A methionine on an exposed strand lies in the middle of this site, offering a flexible, nonpolar side chain with backbone hydrogen-bonding groups on either side. It belongs to the target, a copper-binding protein from Pseudomonadota, and the binder is a nanobody of 123 residues. All structures and binding effects described here are computed, not measured.

Target sequence: MNRWIAALTLATSAVLAAAPAQAQSTDAEVMKIDKPQQKITLKHGEIKNLDMPPMTMVFRVQDAGMLDAVKVGDKVKFDADKVGGQYTVTKLAPAR

Starting binder: EVQLVESGGGVVQPGRSLRLSCAASGFTFSDYFMHWVRQAPGKGLEWIGNIFDEGITNYNPSLKSLVTISRDDSTNTLYLQMNSLRAEDTAIYYCARSDDGDFSKGGFDFDSWGKGTLVTVSS

Predicted structure:
Amino acid sequence: MNRWIAALTLATSAVLAAAPAQAQSTDAEVMKIDKPQQKITLKHGEIKNLDMPPMTMVFRVQDAGMLDAVKVGDKVKFDADKVGGQYTVTKLAPAR
Amino acid sequence: EVQLVESGGGVVQPGRSLRLSCAASGFTFSDYFMHWVRQAPGKGLEWIGNIFDEGITNYNPSLKSLVTISRDDSTNTLYLQMNSLRAEDTAIYYCARSDDGDFSKGGFDFDSWGKGTLVTVSS
Repeated sequence: MNRWIAALTLATSAVLAAAPAQAQSTDAEVMKIDKPQQKITLKHGEIKNLDMPPMTMVFRVQDAGMLDAVKVGDKVKFDADKVGGQYTVTKLAPAR
Repeated sequence: EVQLVESGGGVVQPGRSLRLSCAASGFTFSDYFMHWVRQAPGKGLEWIGNIFDEGITNYNPSLKSLVTISRDDSTNTLYLQMNSLRAEDTAIYYCARSDDGDFSKGGFDFDSWGKGTLVTVSS
């Protein structure tokens, strides 16, 4: 006879009020596109969530289709994060 | 067997110019960002700048008027031109390779480094 008394523990989780994700992405210019490797080279402004100053660097893309909508020389807005230890574009759109 | 070998270091008088070279082998040189980094005696690493290809360079803002980075993909060679050298430019100078070009983290996550060349600026 095993009587399991399920004590309902009301754990009051502190809701971290996440600051609303600024929908505003980082401005950049597309310097190179490497579709076979799913990479894009961006001359970008500050990326605040990565504590990254303006620079030109290579990002992976999260979705291969992102590269189909842009071309070298385009002004874009993008979001980035570290995914699997690599800098990755998570959103990418023309600036207009 | 990625190899990066710096050369051109030595003793130089203040106010002079010096060009360092970095010979690269064992990889497709043109596919990578190449970086220059220095370490003065008793100091941490200081990033100087990088280059990917024509028109894609980044420089440490405090050094940008004093240095020029170039590369020659036909000889697999990276260059650092330094002008108006001062005693504070005394350091070991390293070249390094990366695929993404990030320089913003203090630990510099570069996948390959040279062994360095010593530059001593002394009157």

Numbering runs sequentially along each chain, not by an antibody scheme, and the methionine is target Met57. From CDR1, binder Phe33 rests against target Met57 and Val58. From CDR2, binder Phe52 lies against target Lys32 while Asp53 forms a salt bridge with it. Binder Ile56 meets target Met31 and Thr56, and binder Asn58 touches target Met55 and hydrogen-bonds to the Thr56 backbone. CDR3 reaches target Leu50, Pro53, Met55, Met57, Val58 and Tyr87.

Every change is made in the binder. Each variant is built on, and compared with, the best design so far, called the incumbent, which at first is the starting binder.

Predicted binding strength for the variant with D99W and S104L is lower than for the incumbent. Binder Asp99 only grazes target Lys39 and Val58, and binder Ser104 sits against target Pro53. Both changes replace a small polar side chain with a larger, greasy one. The variant has no reliable modelled pose, so its contacts are unknown, and neither change can be blamed alone.

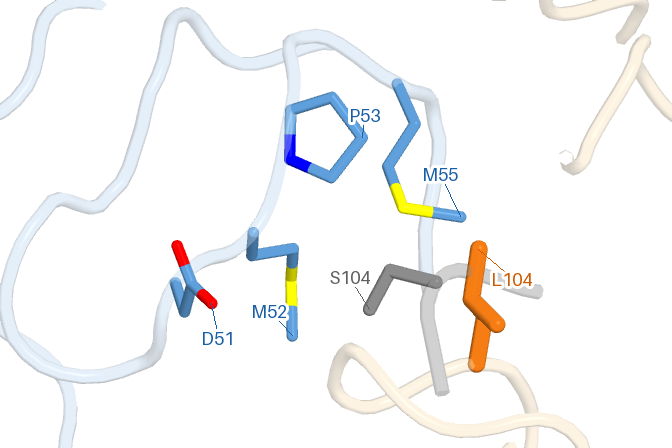
S104L beside target Asp51, Met52, Pro53 and Met55, with the old side chain gray, the new one orange and target residues blue. Each close-up shows one of several predicted models, with close polar atoms joined by dashes; the text goes by what most predictions agree on, which may be fewer bonds.

If the binder takes on F52L, its engagement with the target is predicted to be impaired. The ring of binder Phe52 lies against target Lys32, whose long hydrocarbon stem suits a flat aromatic face. In this arrangement leucine may cover that stem less well, although the variant cannot be placed firmly enough to check. The incumbent stands.

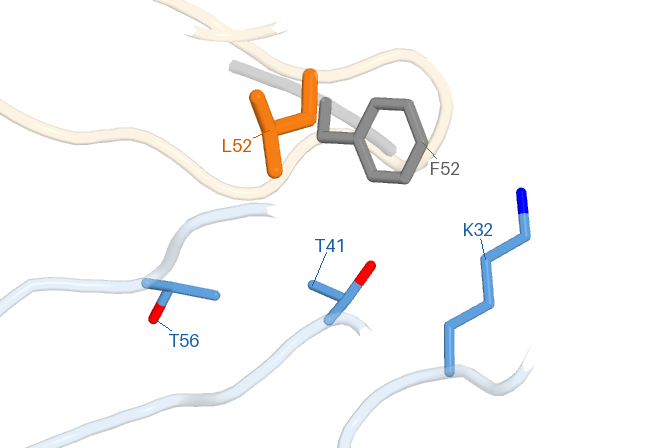
F52L with target Lys32, Thr41 and Thr56.

The K105R change compromises computed affinity for the target. Binder Lys105 hydrogen-bonds to the backbone of target Leu50, in a loop. Arginine keeps the positive charge but ends in a broad, flat group with different hydrogen-bond geometry, which may fit that loop poorly. No dependable pose emerges, and lysine stays.

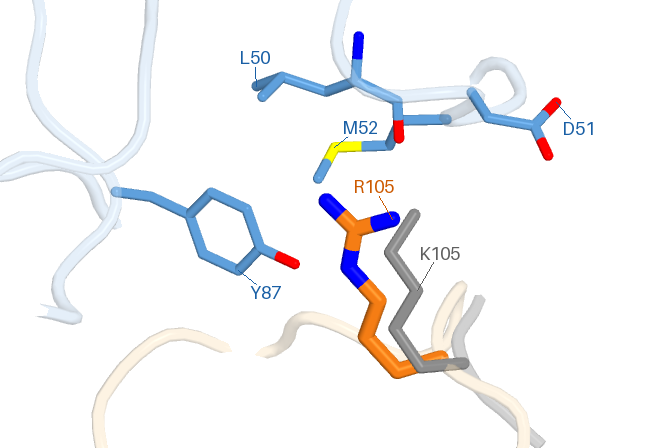
K105R laid onto the incumbent's pose, near target Leu50, Asp51, Met52 and Tyr87.

The thing to know about G101A with D102E is that the pair weakens the modelled interaction. Binder Gly101 skims target Met55 and Met57, while binder Asp102 lies against Met57 and Tyr87 and hydrogen-bonds to the tyrosine. Each change adds a carbon near the methionines, so crowding is plausible. The variant's pose is uncertain, however, and the two effects cannot be separated.

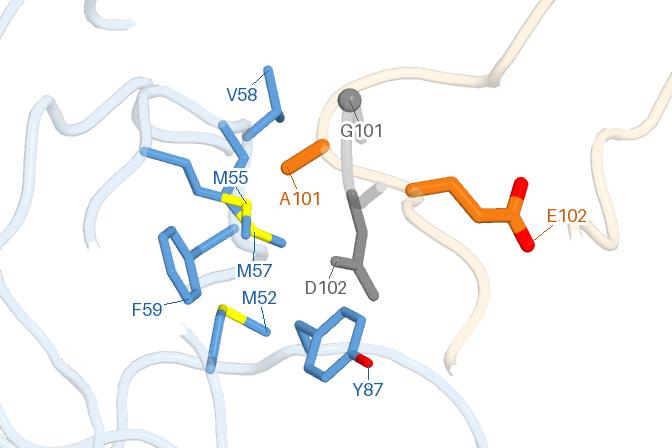
G101A and D102E laid onto the incumbent's pose, among target Met55, Met57, Val58 and Tyr87.

It seems that F52Q and N58S, placed together in the incumbent, are unfavorable to predicted binding. Glutamine removes the ring that lies against target Lys32. Serine is shorter than binder Asn58 and may fail to reach target Met55 or the Thr56 backbone. Either loss could matter, and there is no trustworthy pose to decide between them. The starting binder remains the incumbent.

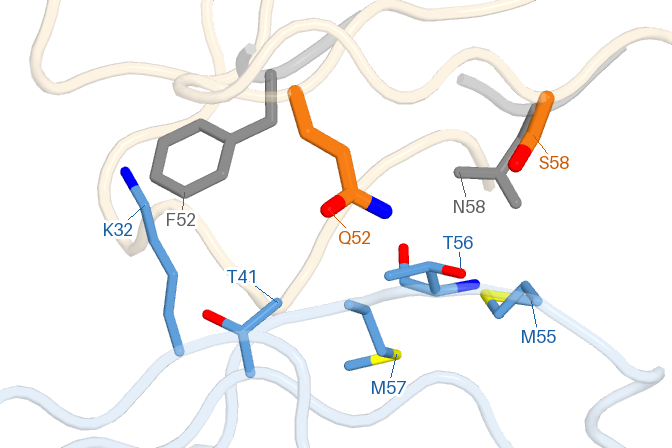
F52Q and N58S laid onto the incumbent's pose, with target Lys32, Met55 and Thr56.

Predicted binding strength for the D102S variant is far higher than for the incumbent. Binder Ser102 still nestles against target Met57 and Tyr87, but without the aspartate's hydrogen bond to the tyrosine. Shielding a charge from water is costly, so a small neutral residue probably suits this largely nonpolar spot better.

The pose also shifts. Binder Phe33 and Asp100 leave target Met57, and binder Phe103 takes over from Ser104 against target Pro53. Binder Ser104 now hydrogen-bonds to the backbone of target Leu50, and binder Lys105 pairs backbone to backbone with target Asp51. Giving up a hydrogen bond can apparently pay when the surrounding loop settles better. D102S is carried forward in the new incumbent.

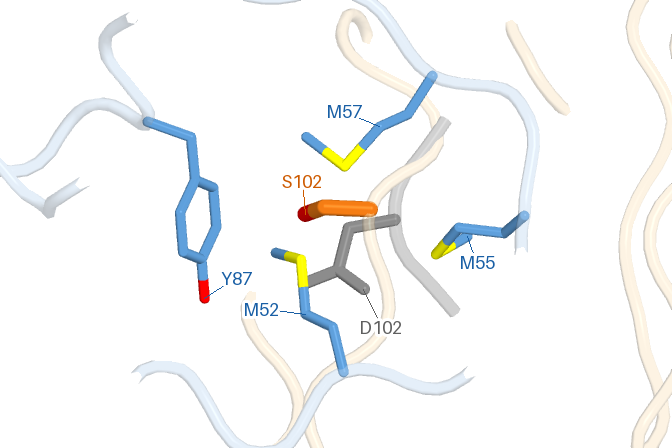
D102S with target Met52, Met55, Met57 and Tyr87.

If the binder takes on S102I, its engagement with the target is expected to be severely impaired. Binder Ser102 touches target Met57 and Tyr87, neighbors that might seem to invite a hydrophobic partner. Yet isoleucine is larger and branches close to the backbone, and the variant has no well-defined pose. Being uncharged is probably not enough here without also being small.

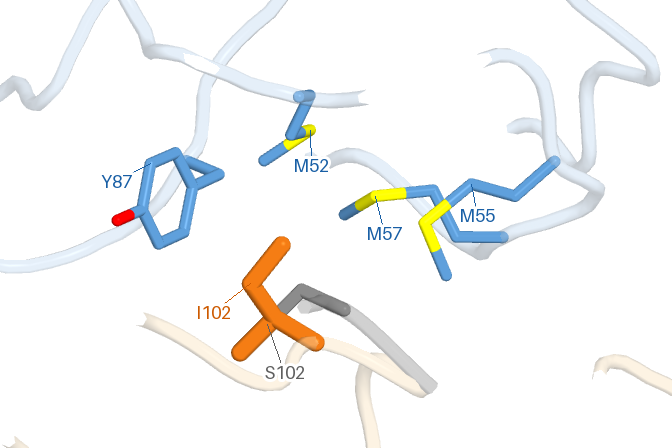
S102I with target Met52, Met55, Med57 and Tyr87.

The F33H change badly compromises predicted affinity. In the incumbent, binder Phe33 leans on target Val58, a purely hydrophobic pairing. Histidine keeps a ring, but a smaller and more polar one, whose nitrogens can find no partner on a valine side chain. That mismatch is an inference, since the variant cannot be positioned reliably.

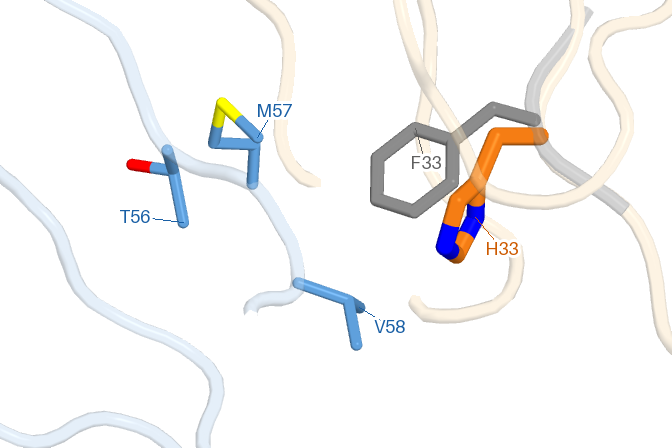
F33H laid onto the incumbent's pose, beside target Thr56, Met57 and Val58.

The thing to know about I56D is that it greatly weakens the computed interaction. Binder Ile56 rests on target Thr56, which happens to share its number. Aspartate takes away nonpolar surface and adds a negative charge close to the binder's own Asp53 and Glu54. Either could hurt, but the model gives no firm pose to show which.

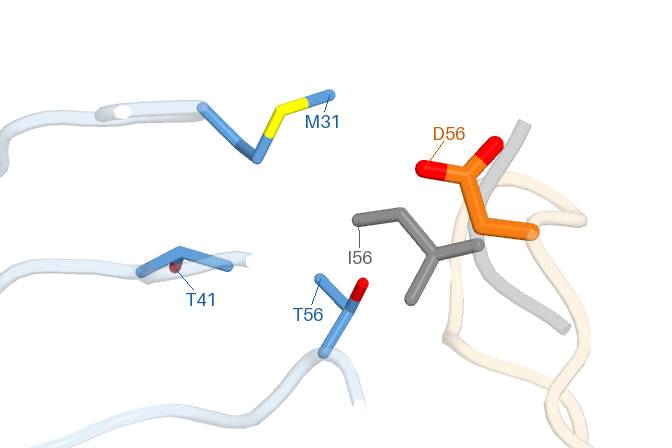
I56D laid onto the incumbent's pose, with target Met31, Thr41 and Thr56.

It seems that S102Y, when placed in the incumbent, is strongly unfavorable to modelled binding. A tyrosine could in principle stack with target Tyr87 or lie along Met57, both of which binder Ser102 touches, but no convincing pose results. Taken with isoleucine, this suggests a space too tight for bulky side chains, whether aromatic or aliphatic. Serine stays.

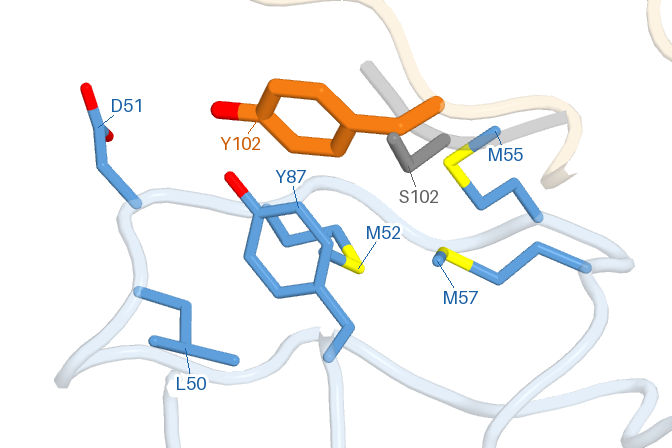
S102Y among target Leu50, Asp51, Met52, Met55, Met57 and Tyr87.

Computed binding strength for the G106N variant is lower than for the incumbent. Binder Gly106 only brushes target Asp51, whereas Asn106 lies against it and hydrogen-bonds to it. The contacts therefore do not explain the result. Glycine can adopt backbone angles that strain other residues, and the loop may need that freedom more than an added bond.

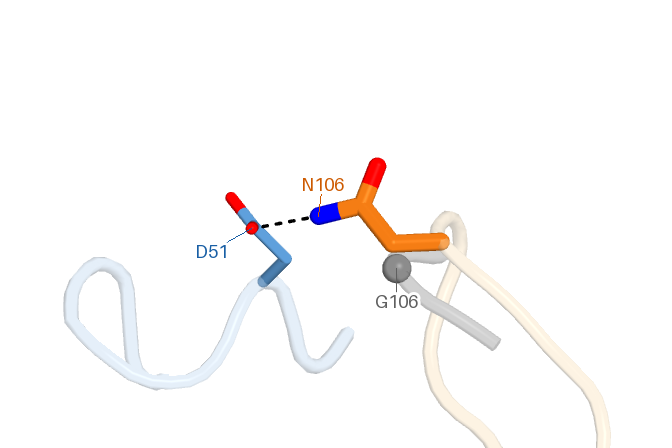
G106N next to target Asp51.

If the binder takes on D109T, its engagement with the target is predicted to suffer. In the incumbent, binder Asp109 forms a salt bridge with target Lys82, away from the methionine strand. Threonine is neutral and keeps no lasting contact with the target. Loss of the charge pair is the simplest reading, and aspartate is retained.

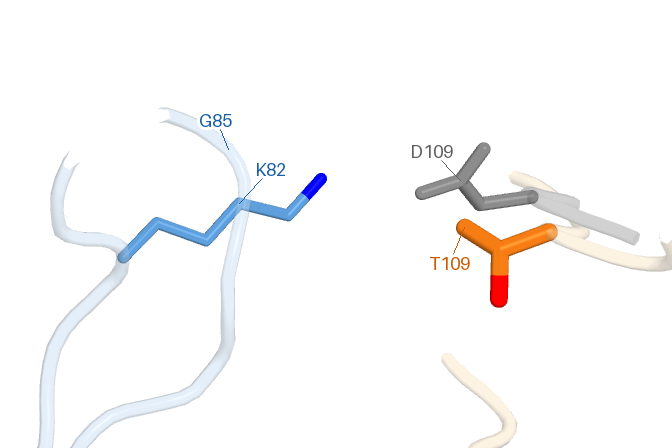
D109T with target Lys82 and Gly85.

The G101W change sharply reduces modelled affinity for the target. Binder Gly101 passes lightly over target Met55 and Met57, and such faint contact can look like a gap worth filling. It may instead mean that the backbone runs too close for a side chain to fit. With tryptophan, the largest of them, the binder finds no dependable placement.

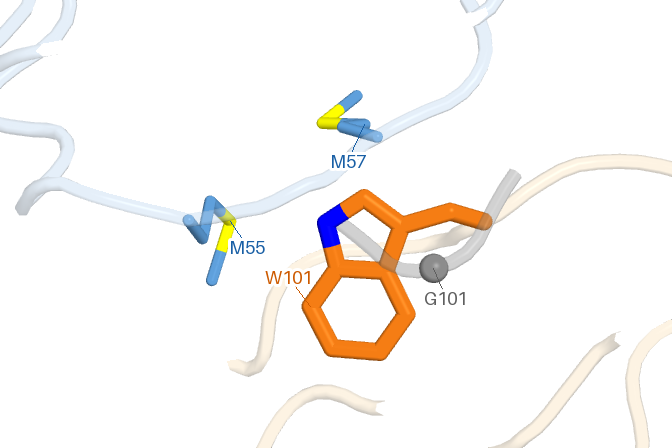
G101W with target Met55 and Met57.

The thing to know about F103L is that it weakens the predicted interaction by a wide margin. Binder Phe103 spans target Pro53 and Met55, but Leu103 reaches only the methionine. The hydrogen bonds from binder Ser104 and Lys105 to the backbone of target Leu50 and Asp51 disappear too. Aromatic rings stack well on proline, and a ring here may help hold CDR3 against the target loop.

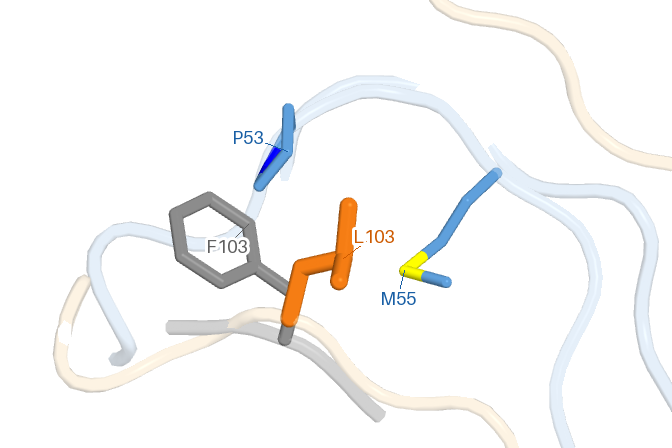
F103L with target Pro53 and Met55.

It seems that G101Y, when placed in the incumbent, is highly unfavorable to computed binding. Where binder Gly101 skims target Met55 and Met57, the tyrosine variant yields no credible pose. Methionines often welcome aromatic neighbors, so the likelier trouble is lack of room or a distorted loop, as with tryptophan. The incumbent still carries only D102S.

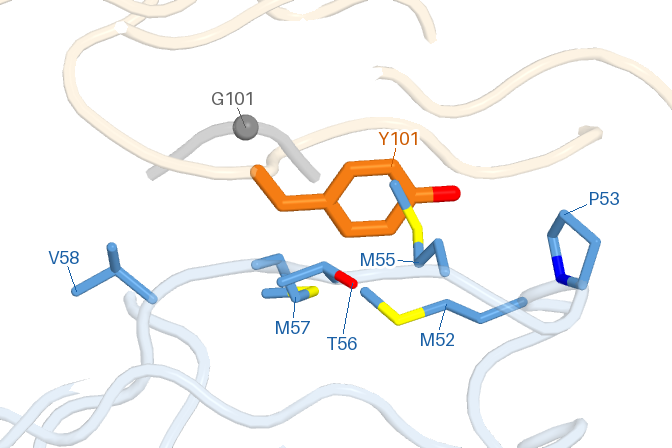
G101Y laid onto the incumbent's pose, near target Met55, Thr56, Met57 and Val58.

Predicted binding strength for the F52L variant, this time built on D102S, is higher than for the incumbent. In the shifted pose, binder Phe52 no longer holds a steady contact with the target, whereas Leu52 settles against target Thr56. Elsewhere, binder Phe103 loosens its contact with target Met55.

The same change ranks worse in the starting binder, where the ring lies against target Lys32. The value of a side chain thus appears to depend on the pose that presents it. F52L joins D102S in the incumbent.

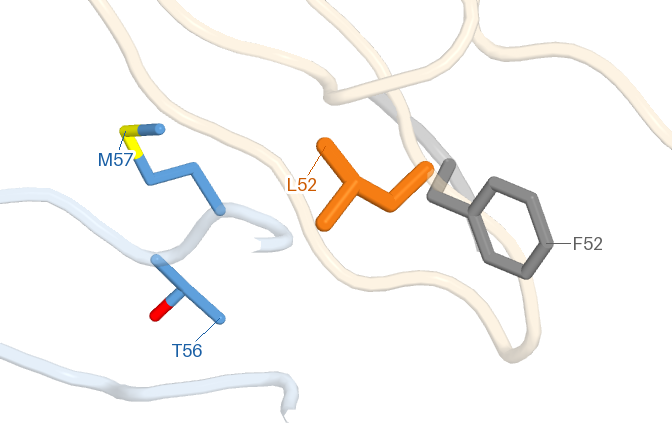
F52L with target Thr56 and Met57.

If the binder takes on D99E and F103Y, its engagement with the target is expected to be enhanced. Binder Phe103 by now only grazes target Met52, Pro53 and Met55, while Tyr103 sits against Pro53. Neither aspartate nor glutamate at binder position 99 makes a lasting target contact. The ring on proline is the more visible explanation, but no variant isolates it, so the credit belongs to the pair. Both changes are carried forward.

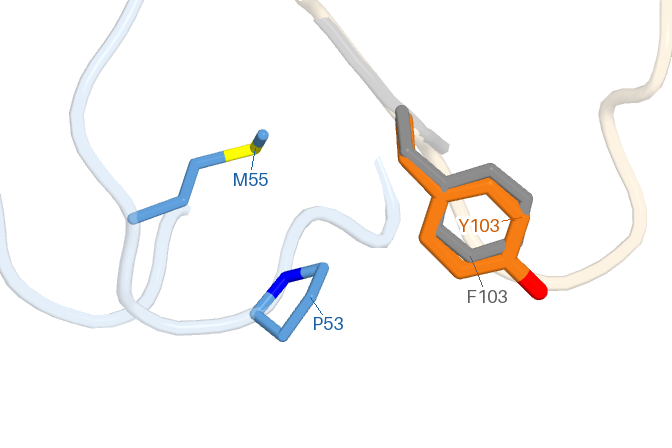
F103Y with target Pro53 and Met55.

The D53N change severely compromises predicted affinity. Binder Asp53 forms a salt bridge with target Lys32, and asparagine, similar in shape but uncharged, holds no steady contact. Binder Glu54 picks up the lysine and binder Lys105 comes to rest on target Asp51, yet these do not make up the loss. The position of the negative charge seems to matter as well as its presence, and Asp53 stays.

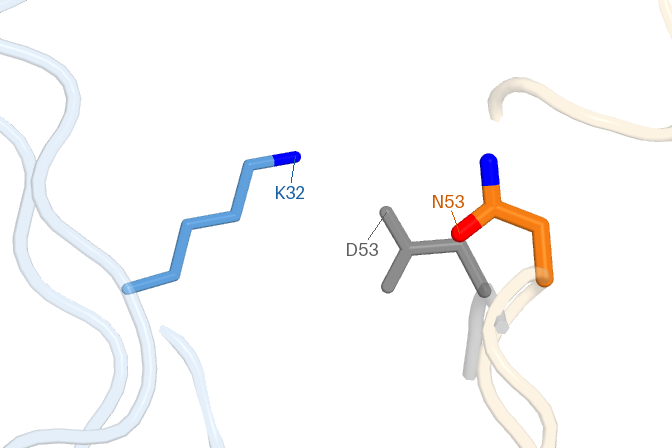
D53N with target Lys32.

The thing to know about G101S is that it greatly weakens the modelled interaction. Binder Gly101 lightly touches target Met55, Thr56 and Met57. Ser101 presses on Met57 and hydrogen-bonds to the backbone of target Val58, and the pose shifts. Binder Glu54 gains a salt bridge to target Lys32, and binder Tyr103 meets target Met52 and Met57.

In exchange, binder Asp100 loses both its packing and its backbone hydrogen bond with target Val58, and binder Ser102 leaves Met57. Even a small side chain seems to displace neighbors whose contacts are worth more than the new ones. Glycine is kept.

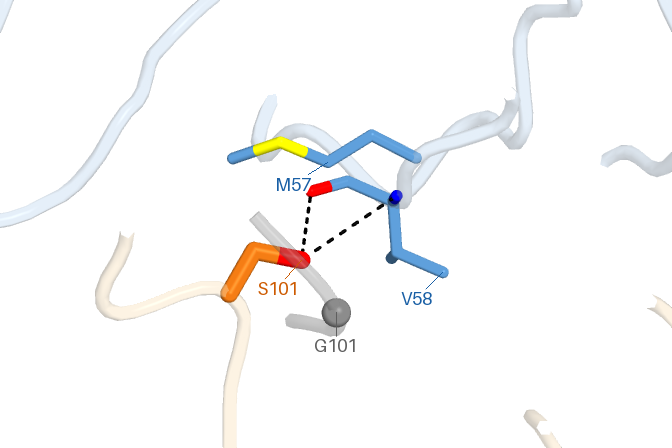
G101S with target Met57 and Val58.

The best design overall carries F52L, D99E, D102S and F103Y. It ranks far above the starting binder in predicted binding, and its interface is modelled with confidence.

Final binder: EVQLVESGGGVVQPGRSLRLSCAASGFTFSDYFMHWVRQAPGKGLEWIGNILDEGITNYNPSLKSLVTISRDDSTNTLYLQMNSLRAEDTAIYYCARSEDGSYSKGGFDFDSWGKGTLVTVSS

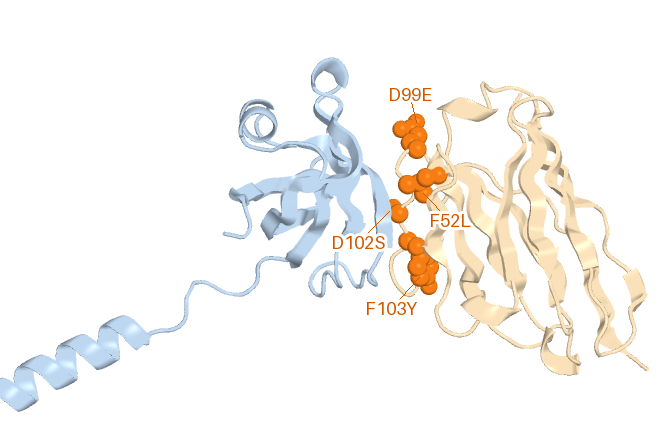
The whole final complex, with the target pale blue, the binder pale orange and the side chains that differ from the start as orange spheres.

The predictions favor a binder whose CDR3 lies close along the target strand from Met55 to Val58. Binder Asp100 pairs with the Val58 backbone, position 101 does best as glycine, and position 102 prefers a small neutral serine against target Met57 and Tyr87. An aromatic ring at binder position 103 covers target Pro53, and the backbone of binder Lys105 bonds to that of target Asp51.

Around this core, the models favor nonpolar side chains on the binder: Phe33 against target Val58, and Ile56 and, once Ser102 is present, Leu52 against target Thr56. Binder Asn58 keeps its bond to the Thr56 backbone, though its role is never tested alone. Target Lys32 calls for a negative charge at binder position 53, and aspartate is preferred to threonine at 109. The predictions argue against a side chain at 101, bulk or negative charge at 102, losing the ring at 103, polar replacements at 33 or 56, and trading Gly106 for an extra hydrogen bond.